The target is the EH domain of Increased rDNA silencing protein 4 from Pyricularia oryzae.

Target sequence: ERRRYEALWASNRGLLLPPKDGGVGQQHQQQQPEDLVANVVVRDLWSRSRLPHDELAEVWDLVDLGRRGSLSKEEFVVGMWLIDMRLRGRKIPPRVSQSVWDSVKGL

Starting antibody Fv, with heavy (HC) and light (LC) chains each numbered sequentially: VH: QVQLVQSGAEVKKPGASVKVSCKASGYDITSYAMHWVRQAPGQGLEWMGWILPWYGIKNYAQKVQGRVTMTADTSTSTAYMDLRSLRSDDTAVYYCARDIRKWQLAVWGQGTTVTVSS VL: DIVMTQTPLSLSVTPGQPASISCKSSQSLVNPFGGFGLYWYLQKPGQPPQLLIYEASNRASGVPDRFSGSGSGTDFTLKISRVEAEDVGIYYCMQGFFGPGTFGQGTKVEIK

Modelled complex:
Amino acid sequence: ERRRYEALWASNRGLLLPPKDGGVGQQHQQQQPEDLVANVVVRDLWSRSRLPHDELAEVWDLVDLGRRGSLSKEEFVVGMWLIDMRLRGRKIPPRVSQSVWDSVKGL
Amino acid sequence: QVQLVQSGAEVKKPGASVKVSCKASGYDITSYAMHWVRQAPGQGLEWMGWILPWYGIKNYAQKVQGRVTMTADTSTSTAYMDLRSLRSDDTAVYYCARDIRKWQLAVWGQGTTVTVSS
Amino acid sequence: DIVMTQTPLSLSVTPGQPASISCKSSQSLVNPFGGFGLYWYLQKPGQPPQLLIYEASNRASGVPDRFSGSGSGTDFTLKISRVEAEDVGIYYCMQGFFGPGTFGQGTKVEIK
């Protein structure tokens, strides 16, 4: 399940995140947004769950620790896990436990 | 019953440091982000940063980046904001505020006046 | 940083009359799943700020129903249907969806 979510993240990271650096002599001008998934991509993927958008917003708010309009790999994986829990009939918790965050650290 | 009680007023000279405390009661301080907001005399509110003690994550406003450190001591339920290299334009009332979710700053401390004068 | 612009900056209201405050953001505050990262605070004289409205239109606990928020995208409004003496103070809009959080300049509401 974590491995499945990691694969999904890898195939979707950077899809709508920043256009390449312009492609002209400016290659690694700045830091890597490659480790982030844009909110538009997340919206599209998470909407496939058919969960109500207010529930998806709740998941987003639980995992968007960076407050930047995109999710890190770890944040995205935890978000997918919360959606899977909800689809299995469990409630979205008021917050994500530290043990869950620890389990995805270092991805 | 949820309360945030801040340390008393401070008078400092330029170049000094100030450490404002914010003691929480009625809830688990580790579970919610704590924000710091300041208000210069006659001015509006200015967000300074937040700390999420549960994750050890901090985020500071660009204007004070490099001069501020926000910490929390969960054993005493107290958050701290340490502002260094004080300037006269750091004169303000400093508030701590508990974020219950999604930037809902629902509980505020009473404020701590810091005066920086030469 | 997202700039929050309030109008008017000062408002003098006859008791019992409505008041309206506008807040405009320099960019859209839309949450990707709906909702808005827009908040309203009231700072009464001598007090710390208090939360009135969260996510553009939701009243915080204990806030009277004469307060309402509306708007979308970049344009938001706080309305007080009948202003009372205890409503005097400075009203701030704030965005907190895209870090860093930023406040409007404030609108001072007085009774005339």

Every structure and every effect on binding described here is predicted by computation, not measured.

## Variant 1: HC S31W, LC F33Y

Combining HC S31W with LC F33Y leaves the antibody an equally poor predicted binder. The substitutions add a large aromatic ring to CDR-H1 and a hydroxyl to CDR-L1, but the model cannot place either version reliably on the target, so there are no contacts to interpret. The starting design remains the current lead.

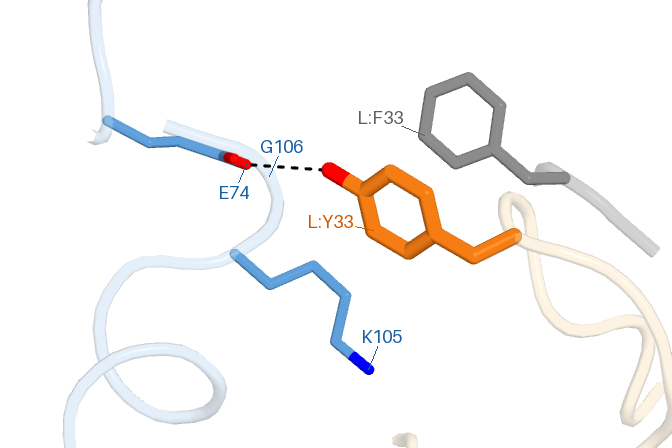
LC F33Y with the old binder laid onto the new pose, showing the old side chain in gray, the new in orange, and target Glu74, Lys105 and Gly106 in blue. Each close-up shows one of several predicted models, with close polar atoms joined by dashes; some don't hold up in repeat predictions, and the text doesn't count them.

## Variant 2: HC A33Y, LC P32V

With HC A33Y and LC P32V, the antibody is more likely to bind, by the model, and becomes the current lead. A defined pose now emerges. HC Tyr33 in CDR-H1 hydrogen-bonds to the backbone of target Leu65 and lies against Arg67 in the same loop. LC Val32 in CDR-L1 meets the target's helices at Asn39, Arg43 and Trp60. Either substitution, or both, could be what settles the complex.

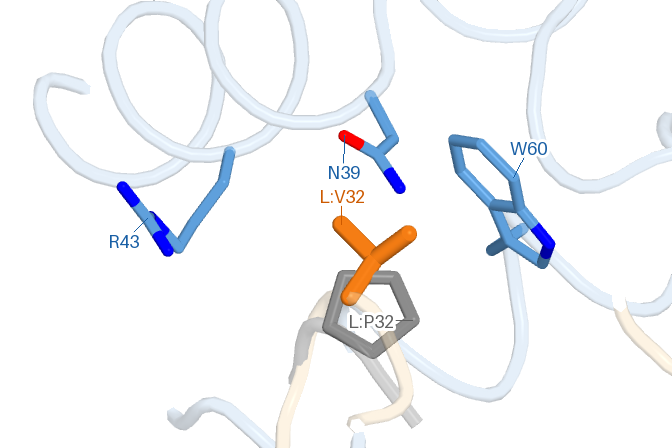
LC P32V beside target Asn39, Arg43 and Trp60.

## Variant 3: HC Y55L, LC F33I, LC G96Y

HC Y55L, LC F33I and LC G96Y give a far poorer predicted binder, with no reliable pose. In the current lead, HC Tyr55 in CDR-H2 rests on target Leu65, Gln98 and Trp101, while LC Phe33 nestles among target Arg43, Trp46, His53, Leu56, Ala57 and Trp60. Smaller aliphatic side chains may fill these sites badly, and tyrosine may crowd the spot where LC Gly96 grazes target Arg67. The effects cannot be separated.

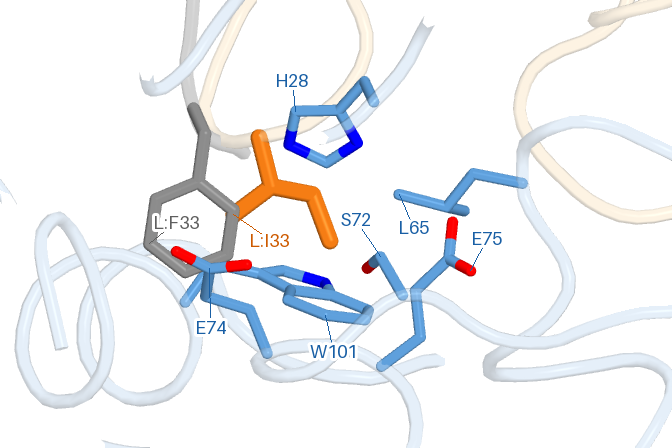
LC F33I, with the old binder laid onto the new pose, and target residues including Leu65, Glu74 and Trp101.

## Variant 4: HC W54F, LC F97L

The variant carrying HC W54F and LC F97L is expected to be a much stronger binder and becomes the current lead. HC Phe54 in CDR-H2 lies against target Arg95, as tryptophan did. In CDR-L3, LC Leu97 only brushes target Arg68 and Gly69, giving up phenylalanine's packing against target Trp60 and Gly69 and its backbone hydrogen bond to the latter.

These local changes do not explain the gain. Smaller side chains may let neighboring loops settle, since HC Trp103 acquires a hydrogen bond to the backbone of target Arg67.

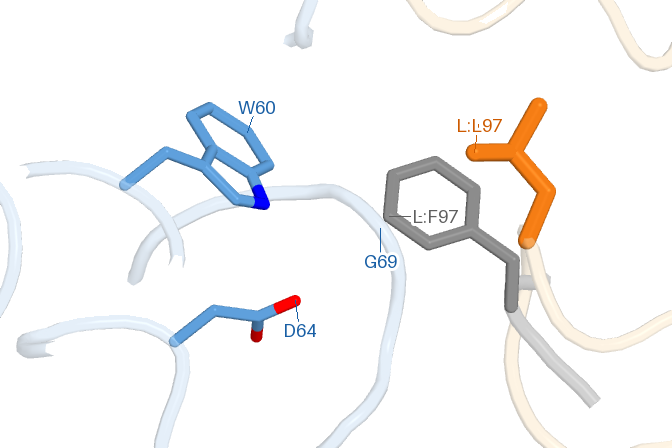
LC F97L with target Trp60, Asp64 and Gly69.

## Variant 5: HC K102R, HC W103R, LC G37K

Introducing HC K102R, HC W103R and LC G37K makes binding less likely, by the model. In CDR-H3, HC Arg103 loses tryptophan's packing and hydrogen bond with target Arg67 and sets a positive charge beside it, a plausible cost. The pose shifts: HC Arg102 pairs with target Asp54, whereas lysine paired with target Asp61, and HC Arg101 also loses its salt bridge to that Asp61. LC residue 37 makes no lasting contact in either form.

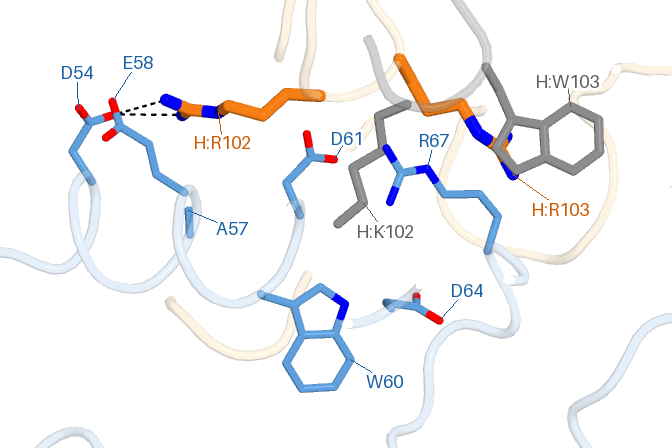
HC K102R and HC W103R with target residues including Asp54, Asp61 and Arg67.

## Variant 6: HC D99E, HC W103R

HC D99E together with HC W103R leaves predicted binding about unchanged, and neither is kept. HC Glu99 preserves aspartate's salt bridge to target Arg67. In a shifted pose, HC Arg103 reaches target Asp61 and Asp64 but sits near the like charge of target Arg67, while HC Arg101 and HC Lys102 lose their bridges to target Asp61. The new ion pairs seem merely to replace the old.

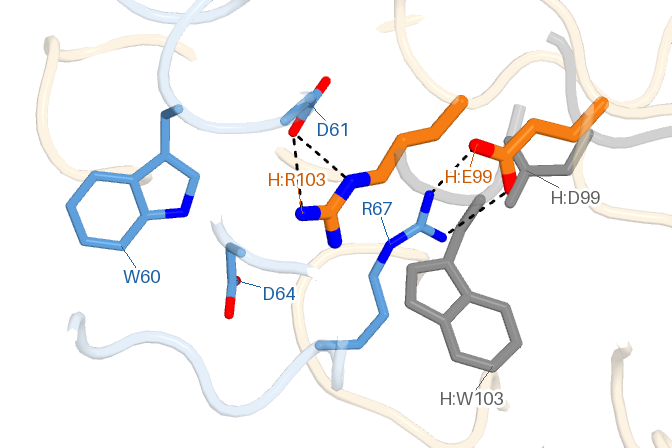
HC W103R and HC D99E, with the old binder laid onto the new pose, beside target Trp60, Asp61, Asp64 and Arg67.

## Variant 7: HC S31E, HC D99E, HC K102R

HC S31E, HC D99E and HC K102R produce a better predicted binder, which becomes the current lead. Where HC Ser31 offered target Arg95 a hydrogen bond, glutamate forms a salt bridge and also bonds through its backbone. HC Glu99 and HC Arg102 maintain the existing bridges to target Arg67 and Asp61, respectively. The added charge pair is an attractive explanation, although the longer reach of the other two side chains may contribute.

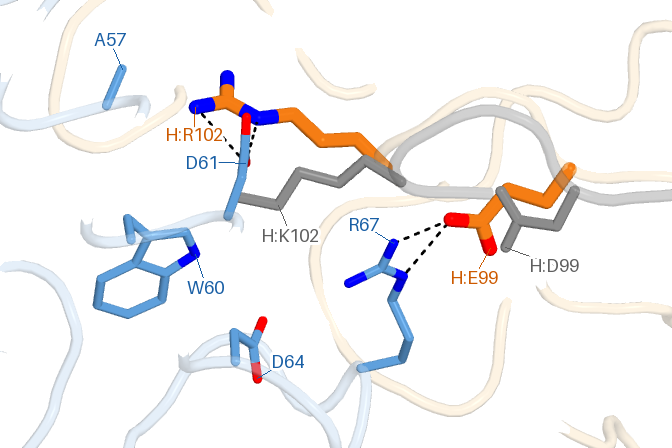
HC K102R and HC D99E with target residues including Asp61, Asp64 and Arg67.

## Variant 8: HC E31W, HC N59S

After HC E31W and HC N59S, the antibody is expected to be a weaker binder. HC Trp31 can lie against target Arg95 but cannot replace glutamate's salt bridge, and HC Phe54 and HC Tyr55 both lose contact with that arginine. HC Ser59 gives up only asparagine's glancing contact with target Gly66, so the disruption around target Arg95 is the likelier cause.

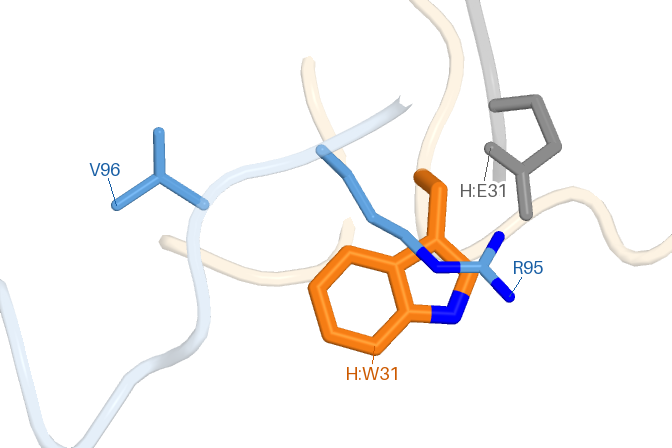
HC E31W beside target Arg95 and Val96.

## Variant 9: HC Y33R, LC F98G

The pair HC Y33R and LC F98G yields a poorer predicted binder. HC Arg33 retains tyrosine's hydrogen bond to the backbone of target Leu65, but now presses a positive side chain against target Arg67. LC Gly98 lacks the ring that covered target Gly69 and only skims the loop. Repulsion and lost packing may both count, and a new bridge from HC Arg102 to target Asp64 does not compensate.

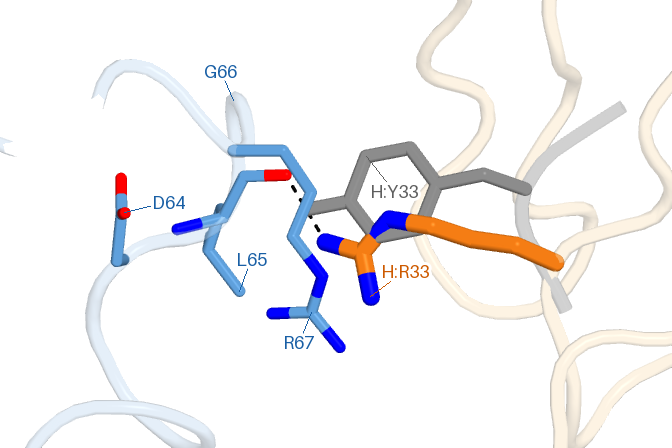
HC Y33R with target Asp64, Leu65, Gly66 and Arg67.

## Variant 10: HC Y33Q, HC W50T

With HC Y33Q and HC W50T, the model finds the antibody far less likely to bind. HC Gln33 reproduces tyrosine's contacts with target Leu65 and Arg67. In CDR-H2, however, HC Trp50 covered target Gly66 and Arg67, whereas threonine scarcely reaches the glycine, and the pose moves. Glycine leaves its backbone open to a flat ring, so losing the indole probably matters, though it is not tested alone.

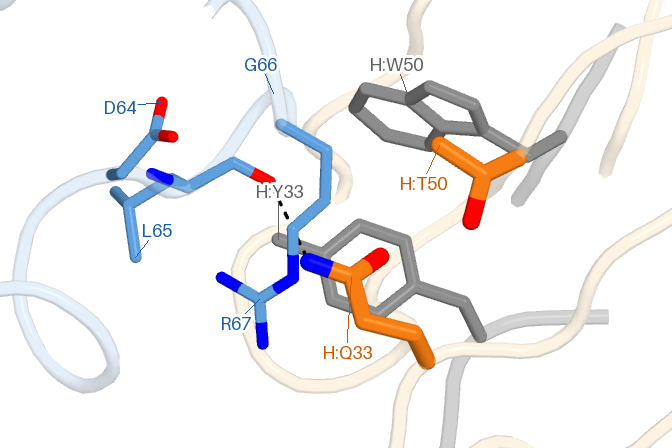
HC Y33Q and HC W50T beside target Asp64 through Arg67.

## Variant 11: HC I29F, HC Y55A, HC W103R

HC I29F, HC Y55A and HC W103R give a comparable predicted binder, so the current lead stands. HC Ala55 forfeits tyrosine's packing against target Leu65, Arg95 and Trp101, along with hydrogen bonds to target Trp101 and the target Val96 backbone. As the pose shifts, salt bridges from HC Arg103 to target Asp61 and Asp64, and from HC Asp28 to target Arg95, may offset the loss. HC residue 29 has no persistent contact before or after.

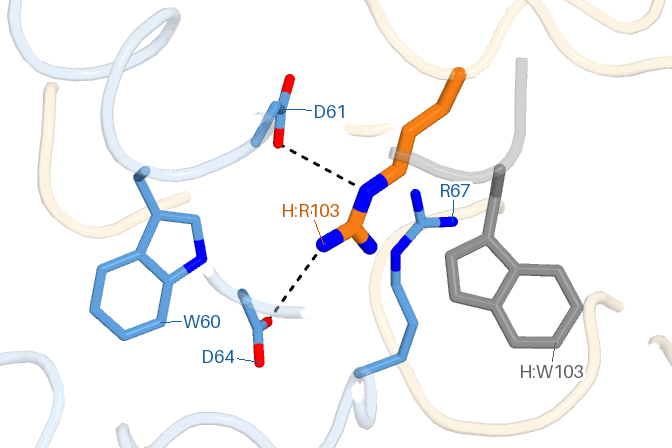
HC W103R, with the old binder laid onto the new pose, near target Trp60, Asp61, Asp64 and Arg67.

## Variant 12: HC Y55A, HC R102K, LC G99Q

A variant with HC Y55A, HC R102K and LC G99Q is about as likely to bind as the current lead, by the model, and is not adopted. HC Ala55 only grazes target Leu65, and HC Lys102 touches target Asp61 without arginine's salt bridge. LC Gln99 leans on target Arg67 but loses glycine's backbone hydrogen bonds to target Arg67 and Arg68. Fresh packing in a shifted pose, including HC Leu52 and HC Phe54 against target Leu65, may make up the difference.

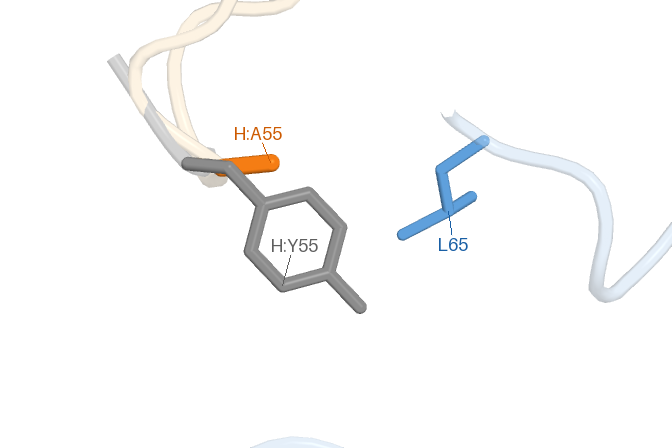
HC Y55A and target Leu65, with the old binder laid onto the new pose.

## Variant 13: HC Y55A, HC E99D

Pairing HC Y55A with HC E99D is expected to give a much weaker binder. Alanine again sheds most of tyrosine's contacts and the pose moves, but now the shorter HC Asp99 also loses the salt bridge to target Arg67. Aspartate made that bridge in an earlier lead containing HC Tyr55, so it is not inherently too short. Glutamate's extra reach may matter most once the tyrosine is gone.

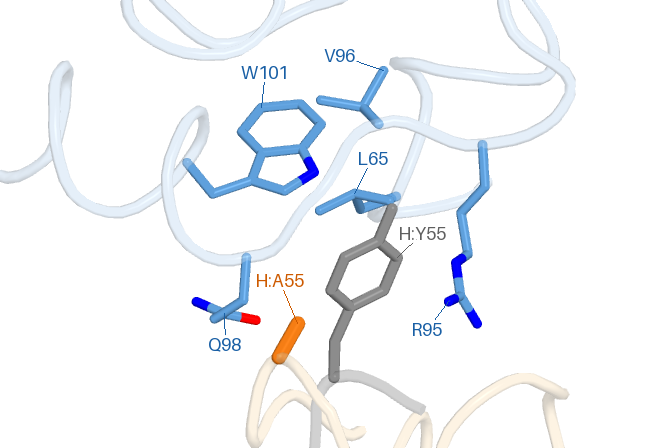
HC Y55A with target Leu65, Arg95, Val96, Gln98 and Trp101.

## Variant 14: HC E31Y, LC F98G, LC G99Q

HC E31Y, LC F98G and LC G99Q make neither a better nor a poorer predicted binder, and are not carried forward. HC Tyr31 trades the salt bridge for packing against target Pro94 and Arg95, while keeping the backbone hydrogen bond. LC Gly98 loses the ring contact with target Gly69, and LC Gln99 retains backbone pairing with target Arg67 but not Arg68. Gains such as a hydrogen bond from HC Tyr33 to target Arg67 may balance these losses.

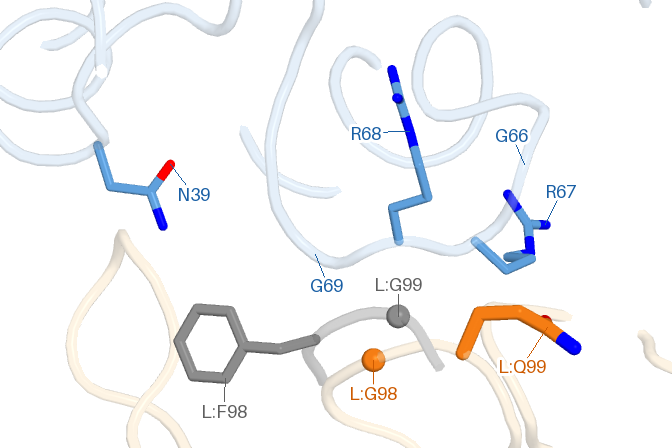
LC G99Q and LC F98G with target Asn39 and Gly66 through Gly69.

## Variant 15: HC E31Y, HC W103R

When HC E31Y comes with HC W103R, the antibody is far less likely to bind, by the model. The pose shifts, leaving HC Tyr31 in faint contact with target Arg95, without glutamate's bonds. HC Arg103 bridges to target Asp61 and Asp64 but loses tryptophan's hydrogen bond and brings like charge near target Arg67. Each substitution is tolerated in some other combination, which suggests that disturbing both arginine sites in this way is too much to absorb.

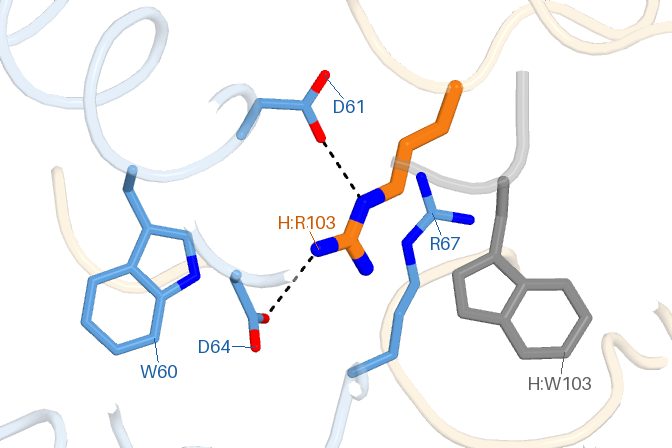
HC W103R beside target Trp60, Asp61, Asp64 and Arg67, with the old binder laid onto the new pose.

## Variant 16: HC Y55A, HC I100G

With HC Y55A and HC I100G, expected binding strength stays about level, and the current lead is retained. HC residue 100 has no stable target contact as isoleucine or glycine. Tyrosine's network disappears from HC position 55, but the pose adjusts so that HC Leu52 and HC Phe54 meet target Leu65 and HC Tyr32 meets target Arg95. Neighbors apparently can cover for the missing ring.

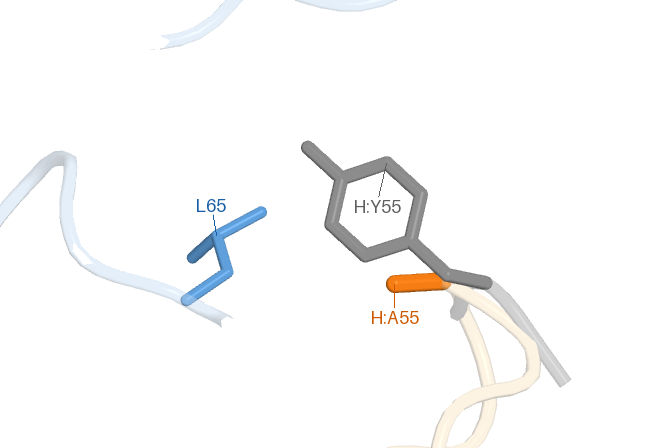
HC Y55A near target Leu65, with the old binder laid onto the new pose.

## Variant 17: HC W50S, LC V32Y

HC W50S and LC V32Y result in a far poorer predicted binder. HC Ser50 loses tryptophan's hold on target Gly66 and Arg67. The bulkier LC Tyr32 stays against target Arg43 but exchanges valine's contacts with target Asn39 and Trp60 for others with target Val40 and His53. The parallel with variant 10 points toward the missing tryptophan, although the LC substitution may share responsibility.

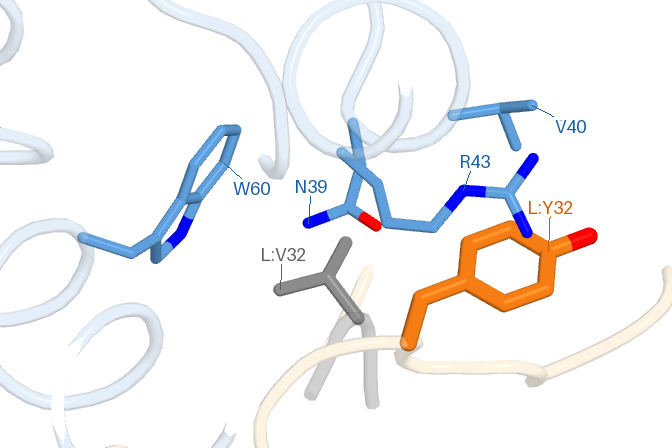
LC V32Y with target Asn39, Val40, Arg43 and Trp60.

## The resulting design

The best design overall is variant 7, which carries HC S31E, A33Y, W54F, D99E and K102R with LC P32V and F97L. It is a far better predicted binder than the starting antibody, and its interface is modelled with moderate confidence.

Final sequence: VH: QVQLVQSGAEVKKPGASVKVSCKASGYDITEYYMHWVRQAPGQGLEWMGWILPFYGIKNYAQKVQGRVTMTADTSTSTAYMDLRSLRSDDTAVYYCAREIRRWQLAVWGQGTTVTVSS VL: DIVMTQTPLSLSVTPGQPASISCKSSQSLVNVFGGFGLYWYLQKPGQPPQLLIYEASNRASGVPDRFSGSGSGTDFTLKISRVEAEDVGIYYCMQGLFGPGTFGQGTKVEIK

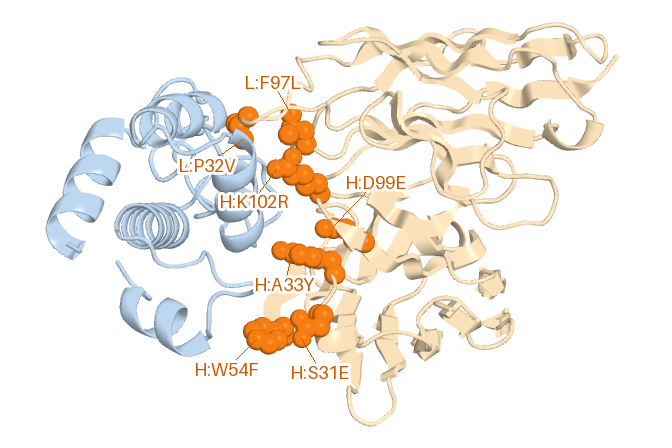
The whole final complex, with the target in pale blue, the binder in pale orange, and side chains that differ from the start as orange spheres.

## What the target asks of a binder

The predictions favor surrounding the target loop from Leu65 to Gly69 with aromatic rings and backbone hydrogen bonds. HC Tyr33, Trp50 and Trp103 lie against target Arg67, HC Glu99 supplies its countercharge, and LC Phe98 and Gly99 follow the loop's backbone. Nearby, they favor complementary charges: HC Glu31 for target Arg95, supported by the rings of HC Phe54 and Tyr55, and HC Arg101 and Arg102 for target Asp61. On the helical face around target Trp60, they favor compact, nonpolar LC Val32 beside aromatic LC Phe33. The moderately sized pair HC Phe54 and LC Leu97 is preferred to its bulkier predecessors.

Because substitutions always come in groups, these individual preferences remain inferences. The clearest thing to avoid is a small polar residue at HC position 50. Arginine next to target Arg67, at HC position 33 or 103, never accompanies a predicted improvement. HC Tyr55 can give way to alanine despite its many contacts, but the predictions disfavor shortening HC Glu99 at the same time.